# Mutating a minibinder against a RelE/StbE toxin

The target is an addiction module toxin of the RelE/StbE family, from an unclassified member of the Parcubacteria group.

Target sequence: MASVKWSEDALKDLGRIDFVIAERIAAKVTWLEENFADIVPEKLHRDLSGLYKLRVGDYRVEYSVRGDFIIIEAVGHRRDIYRS

Starting binder: SSEEEEEIAELIELYRDLGEKWARRLRERIEAGADDPGTRRFARSLAKIMSSLAEIIAERERRAQ

Predicted starting complex, target first:
């Protein structure tokens, strides 16, 4: 059974995000934890760095899987680019 | 040691800020009569976030000694 842990970077990211959105992100992460065993392997997509993505509206949650842990590595806006 | 102490202080402030906001939200859900799976999931989310952050702070403090 998978268990979620939040990295320092992800927690800092979460703290910078509007609370209403952060609540939705956290709820989706808990959903991931509860349903991870039921996710079929071919639906798990990871990039070359070995990170998986979880979409929450305009935001993405990046995570890795290590043994029985789901490590939340980062949370960010889906664009990845923030220039003004 | 000054930079390390500042980083630890920032994490403690994050802990306090997240804890206050999330605890208030949980109370609102309970007072609205929501003893449902969504409220329990919210409580579990809060527990994981706070537990992860507390572990990080403790590790940072141990390292700074």
């Amino acid at each position: 059974m998978a268990s979620v842990k939040w990295s320092e970077d992800a927690l800092k990211d979460l703290g910078r995000i509007d609370f209403v959105i952060a609540e939705r992100i956290a709820a989706k992460v808990t959903w991931l934890e509860e349903n991870f065993a039921d996710i079929v392997p071919e639906k798990l997509h990871r990039d070359l760095s070995g990170l998986y993505k979880l979409r929450v509206g305009d935001y993405r949650v990046e995570y890795s899987v290590r043994g029985d842990f789901i490590i939340i590595e980062a949370v960010g806006h889906r664009r990845d680019i923030y220039r003004s | 040691s000054s930079e390390e102490e500042e980083e630890i202080a920032e994490l403690i402030e994050l802990y306090r800020d997240l804890g206050e906001k999330w605890a208030r939200r949980l109370r609102e859900r309970i007072e609205a009569g929501a003893d449902d799976p969504g409220t329990r999931r919210f409580a579990r989310s809060l527990a994981k976030i706070m537990s992860s952050l507390a572990e990080i702070i403790a590790e940072r403090e141990r390292r700074a000694q």

All structures and outcomes here are computed predictions, unverified by measurement.

## Variant 1

L14V+R29E+S45L is worth a look, because it severely impairs predicted binding. In the starting design, our first incumbent, Leu14 rests against target Leu11 and Lys12, Arg29 pairs with target Glu23, and Ser45 hydrogen-bonds to target Thr30 and the Ala26 backbone. The variant has no reliable pose, but Glu29 could repel its former partner, and leucine cannot reproduce serine's hydrogen bonds.

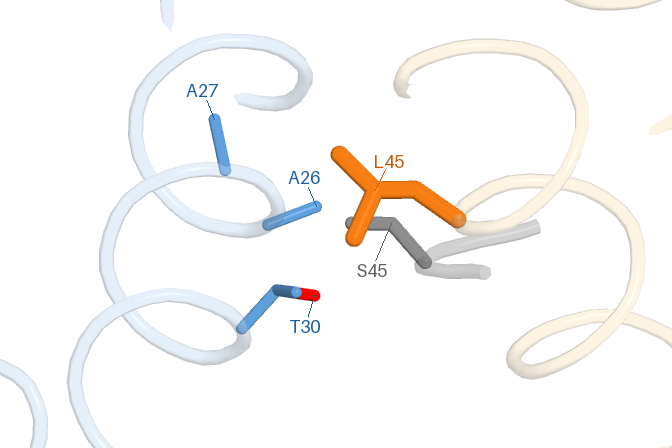
S45L, with the old side chain gray, the new one orange, and target Ala26, Ala27 and Thr30 blue. Each close-up shows one of several predicted models, with close polar atoms joined by dashes; some don't hold up in repeat predictions, and the text doesn't count them.

## Variant 2

If R25M+R41I+L53H is introduced, binding is expected to weaken sharply. All three positions still touch the target, but removing the arginines removes their salt bridges to target Glu23 and Glu34. Binder His53 also sets a polar ring against the target's hydrophobic Leu11. Either effect could contribute.

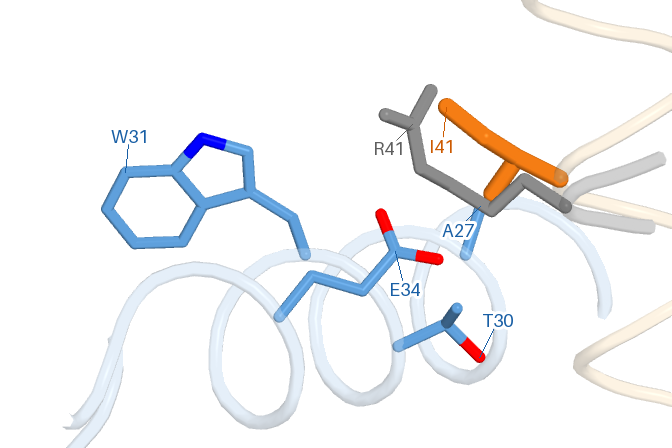
R41I beside target Ala27, Thr30, Trp31 and Glu34.

## Variant 3

Should R41K+S45T+S52K be adopted, the predicted hold on the target will be far weaker. No dependable pose emerges. The first two mutations are conservative, but binder Ser45 and Ser52 hydrogen-bond to the target backbone at Ala26 and Trp6, respectively, where extra bulk may be hard to fit.

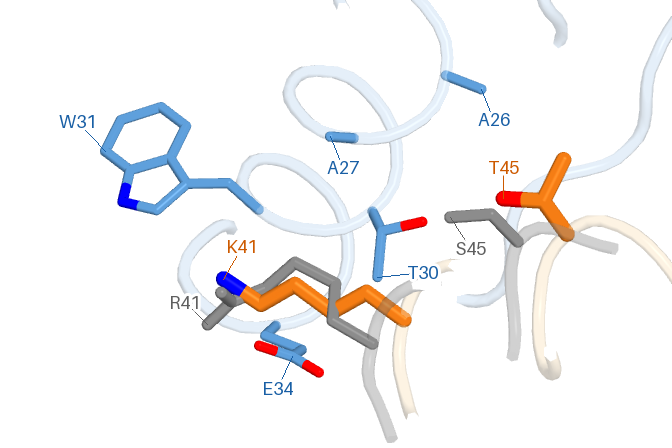
R41K+S45T near target Ala26, Thr30, Trp31 and Glu34.

## Variant 4

Let's talk about E4Q+G33D+K48L. It helps predicted binding, and all three mutations enter the incumbent. Binder Lys48 made a hydrogen bond to target Ser3 and a salt bridge to target Glu33; leucine instead nestles against target Val4 and Glu33. Meanwhile, binder Arg44 switches its salt bridge from target Glu34 to Glu33, and binder Arg41 gains contact with target Trp31.

This repacking may explain the gain, although the other two mutations, which make no steady target contact, could act indirectly.

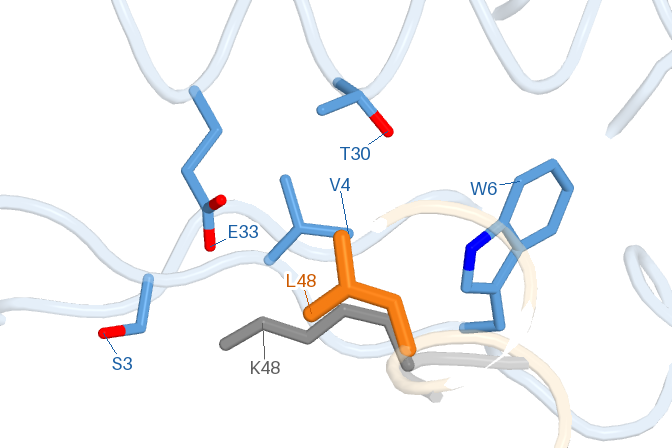
K48L among target Ser3, Val4, Trp6 and Glu33.

## Variant 5

With R25Q+R29V+L53H in place, modelled binding is much weaker than for the incumbent. Both arginines that paired with target Glu23 become neutral, and the leucine against target Leu11 turns polar. These are plausible costs, but the pose is too uncertain to show new contacts.

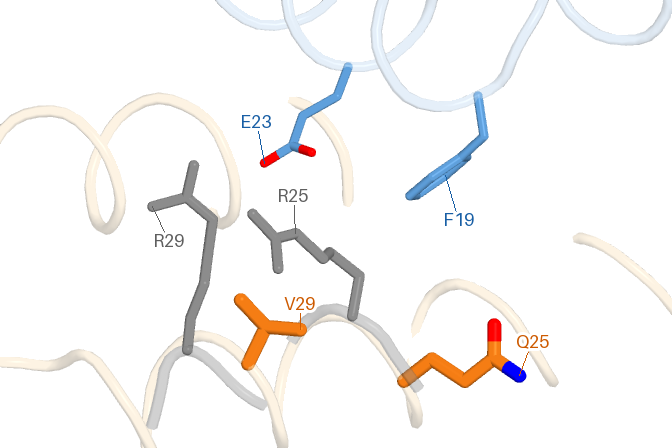
R25Q+R29V laid onto the earlier design's pose, with target Phe19 and Glu23.

## Variant 6

L14V+R41Y+I56F deserves a look, because it greatly impairs computed binding. The new aromatic rings touch plenty of target surface, but Tyr41 cannot keep the salt bridge to target Glu34. Binder Val14 only grazes target Leu11, and binder Ser52 loses its hold on target Trp6. Extra packing apparently fails to cover these losses.

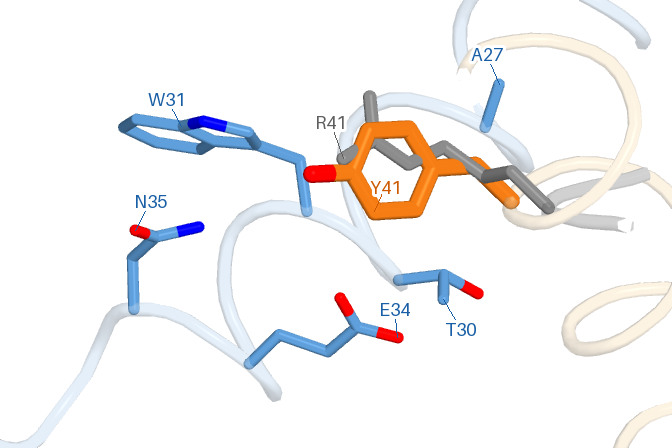
R41Y beside target Ala27, Thr30, Trp31 and Glu34.

## Variant 7

If E20R+D36A+L46A is introduced, binding is predicted to improve, so these mutations join the incumbent. None of the positions steadily touches the target before or after, and binder Arg41 loses contact with target Ala27. The contacts do not explain the gain. One possibility is that a less negative binder better suits this glutamate-rich site.

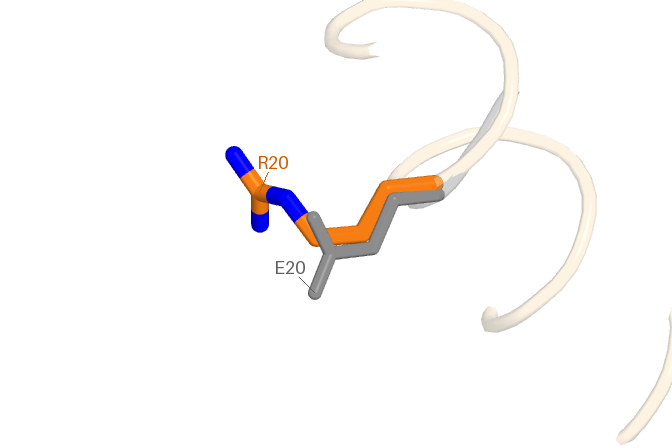
E20R, with no target residue close enough to draw.

## Variant 8

Should L11H+W22N+I56R be adopted, the target is expected to be held far more weakly, with no trustworthy pose. In the incumbent, Trp22 spans target Phe19, Ala22, Glu23 and Ala26, a patch that small, polar asparagine probably cannot cover. Binder Leu11 and Ile56, both against target Glu8, change too, so the blame cannot be assigned.

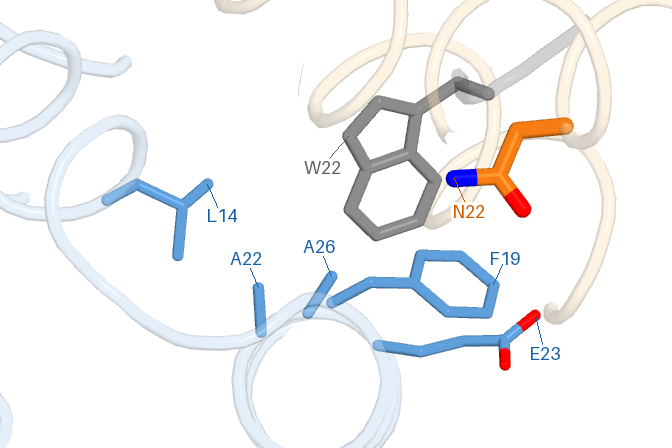
W22N facing target Phe19, Ala22, Glu23 and Ala26.

## Variant 9

Let's talk about A32R+F42Y+L48S. It leaves predicted binding about the same, and the incumbent stays. Binder Ser48 trades leucine's packing for a hydrogen bond to target Trp6. Target Glu23 gains a hydrogen bond from binder Tyr42 but loses its salt bridge with binder Arg29. These exchanges may cancel; binder position 32 remains out of steady contact.

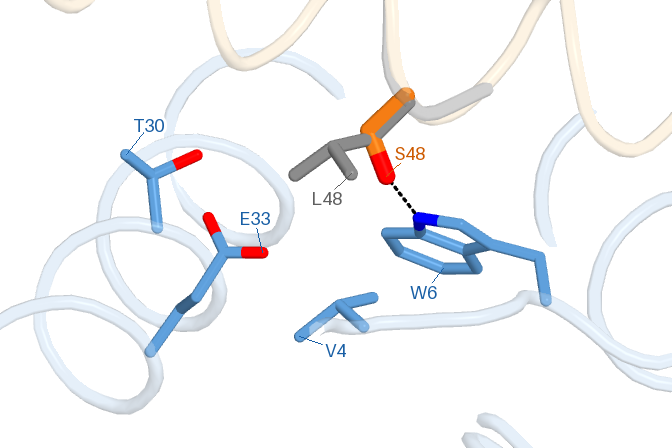
L48S among target Val4, Trp6, Thr30 and Glu33.

## Variant 10

With D33G+F42Y+L48R in place, computed binding roughly matches the incumbent, which is retained. Binder Arg48 forms a salt bridge with target Glu33, while binder Tyr42 again bonds to target Glu23 as Arg29 lets go. Binder position 33 makes no steady contact either way. Leucine therefore seems to be just one workable option at position 48.

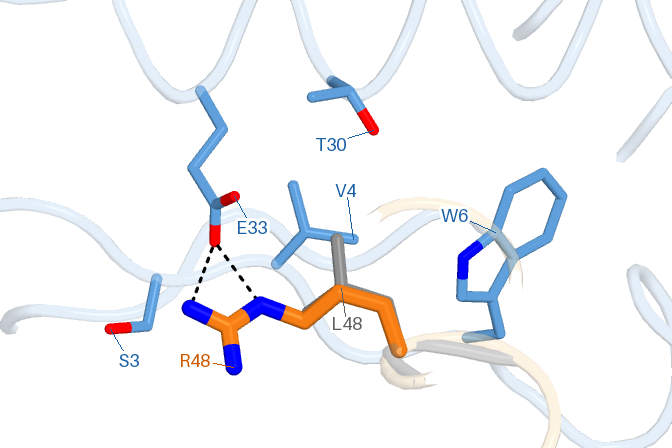
L48R among target Ser3, Val4, Trp6 and Glu33.

## Variant 11

R44E+L48R+I56M is worth a look, because it badly impairs predicted binding. Binder Arg48 again pairs with target Glu33, and Met56 extends its packing from target Glu8 to Ser7 and Leu11. The likeliest culprit is R44E, which gives up a salt bridge to target Glu33 and puts negative charge near target Glu34.

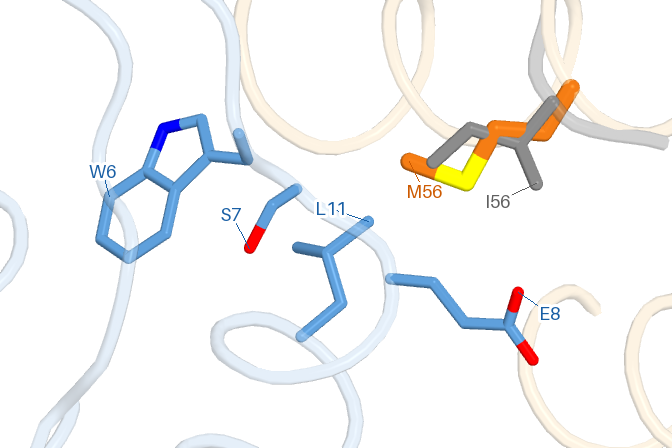
I56M beside target Trp6, Ser7, Glu8 and Leu11.

## Variant 12

If K21L+W22L+R41W is introduced, modelled binding weakens greatly, and the binder sits differently. Its Leu22 keeps only target Phe19 from the patch that tryptophan covered. Binder position 21 leaves Phe19, and position 41 leaves target Thr30, Trp31 and Glu34. Losing anchors on both binder helices may explain the shift.

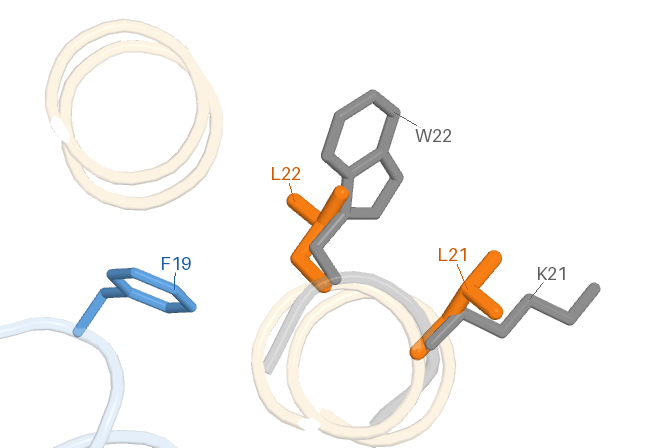
W22L+K21L near target Phe19, with the old binder laid onto the new pose.

## Variant 13

Should K21L+R41G+S45D be adopted, the predicted grip will be much weaker. Binder Leu21 still touches target Phe19, but Gly41 loses all of arginine's contacts. Binder Asp45 keeps the hydrogen bond to target Thr30 while dropping the one to the Ala26 backbone, and its charge may be costly to bury.

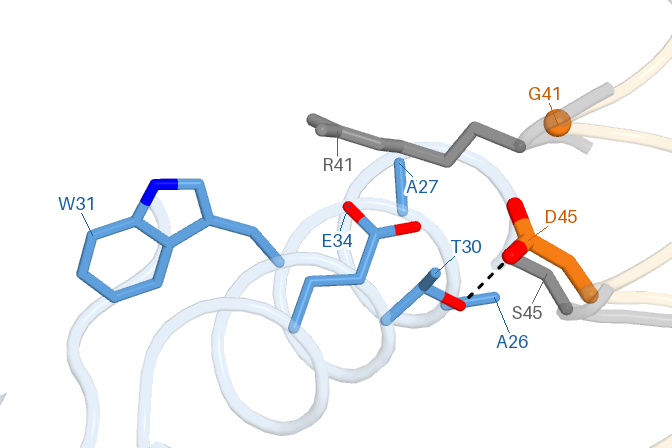
S45D+R41G near target Ala26, Thr30, Trp31 and Glu34.

## Variant 14

Let's talk about F42D+I49M+L53E. It hurts predicted binding severely, leaving no convincing pose. In the incumbent, Ile49 sits on target Trp6, Leu11 and Leu14, Leu53 on target Leu11, and Phe42 on target Glu23. The new acids would thus face a hydrophobic patch and a like charge, both probably unfavorable. Methionine's own effect cannot be separated.

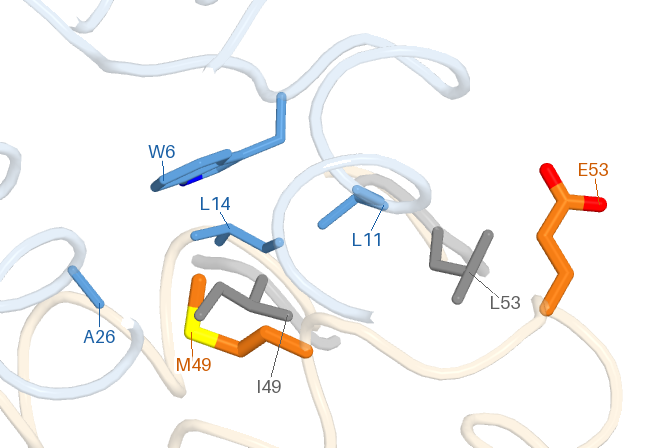
I49M+L53E facing target Trp6, Leu11, Leu14 and Ala26.

## Variant 15

With L11Y+K21F+R60P in place, modelled binding is far weaker than for the incumbent. Binder Tyr11 gains a hydrogen bond to target Glu8, but Pro60 abandons the salt bridge to that residue and may disrupt its own helix. Target Phe19 still touches binder position 21 but loses binder Trp22.

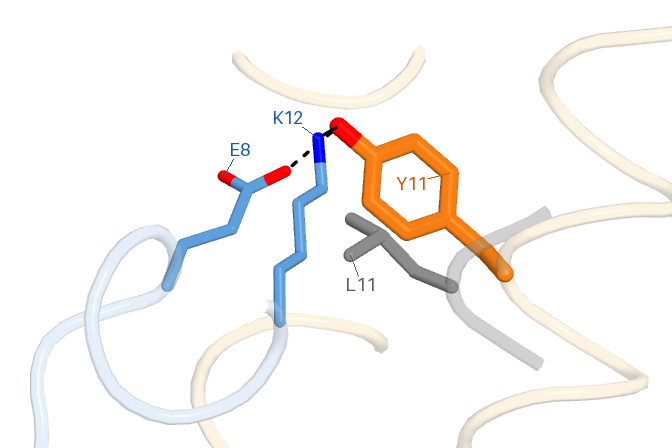
L11Y beside target Glu8 and Lys12.

## Variant 16

K21L+R41G+S52D merits a look, because it impairs computed binding. Binder Asp52 preserves serine's contacts with target Trp6, and Leu21 stays on target Phe19, but Gly41 merely brushes target Thr30. Losing arginine is the likely cost. Variant 13 shares K21L+R41G and fares worse, suggesting that aspartate is better tolerated at position 52 than at 45.

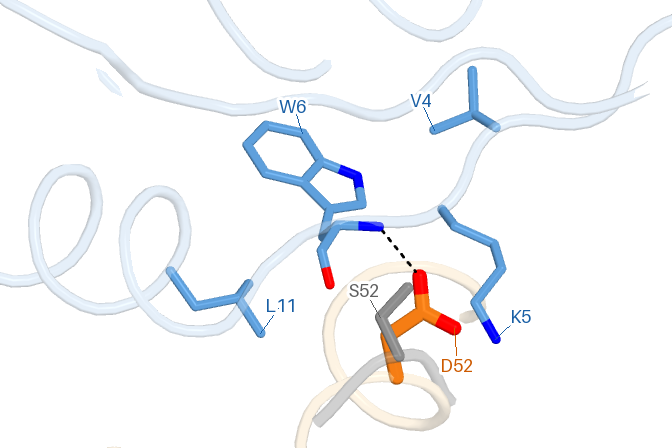
S52D beside target Val4, Lys5, Trp6 and Leu11.

## Variant 17

If R29V+R41T+S52L is introduced, binding is expected to fall steeply. The replaced arginines take with them salt bridges to target Glu23 and Glu34. Binder Leu52 still touches target Trp6, but its side chain cannot hydrogen-bond to the backbone. A new hydrogen bond from binder Tyr15 to target Glu8 apparently does not compensate.

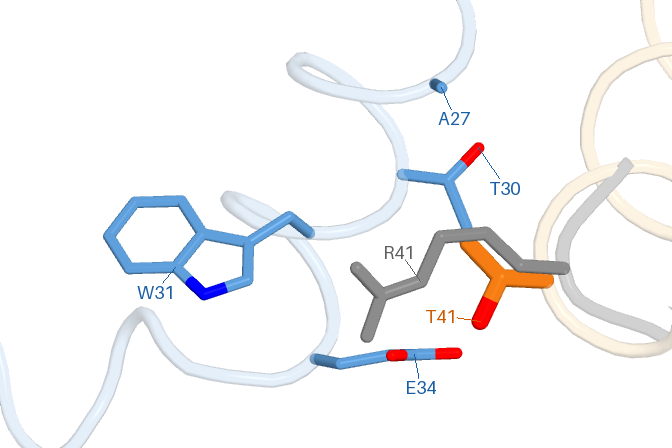
R41T beside target Ala27, Thr30, Trp31 and Glu34.

## Variant 18

Should D17N+K21L+F42V be adopted, the target is predicted to be held about as tightly, so the incumbent stays. Binder Leu21 takes over lysine's packing against target Phe19, Val42 only skims target Glu23, and position 17 remains without a steady contact. Neither Lys21's charge nor Phe42's ring appears essential.

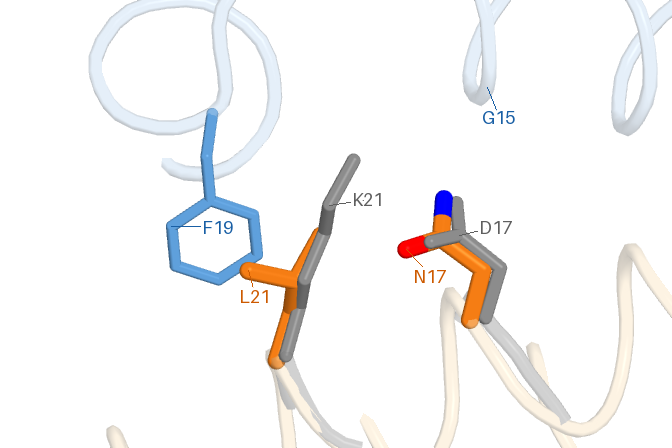
K21L+D17N near target Gly15 and Phe19.

## What this target wants

The best design is variant 7, which carries E4Q+E20R+G33D+D36A+L46A+K48L and is predicted to bind far better than the start.

Final binder: SSEQEEEIAELIELYRDLGRKWARRLRERIEADADAPGTRRFARSAALIMSSLAEIIAERERRAQ

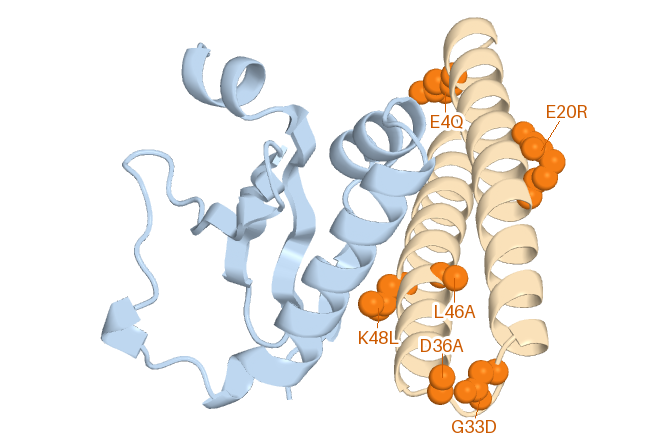
The final complex, with the target pale blue, the binder pale orange, and side chains that differ from the start as orange spheres.

Every variant combines mutations, so preferences at single positions are inferences. The predictions favor a hydrophobic center: binder Ile49, Leu53 and Leu14 over the patch formed by target Trp6, Leu11 and Leu14, and a broad aromatic, Trp22, across target Phe19 to Ala26. They also favor small hydrogen-bonding side chains where binder Ser45 and Ser52 meet the target backbone.

Around that center, the predictions favor complementary charges. Binder Arg25 pairs with target Glu23, Arg41 with Glu34, Arg44 with Glu33, Arg60 with Glu8, and Glu55 with Lys5. Every variant replacing Arg41 loses ground, whereas Arg29's salt bridge seems dispensable when binder Tyr42 bonds to target Glu23. Binder positions 21, 42 and 48 allow some variety, and positions outside the interface can bring gains.

The predictions argue against acids facing the target's glutamates, polar replacements for binder Leu53, shrinking Trp22, enlarging Ser45, and trading Arg41's salt bridge for more packing.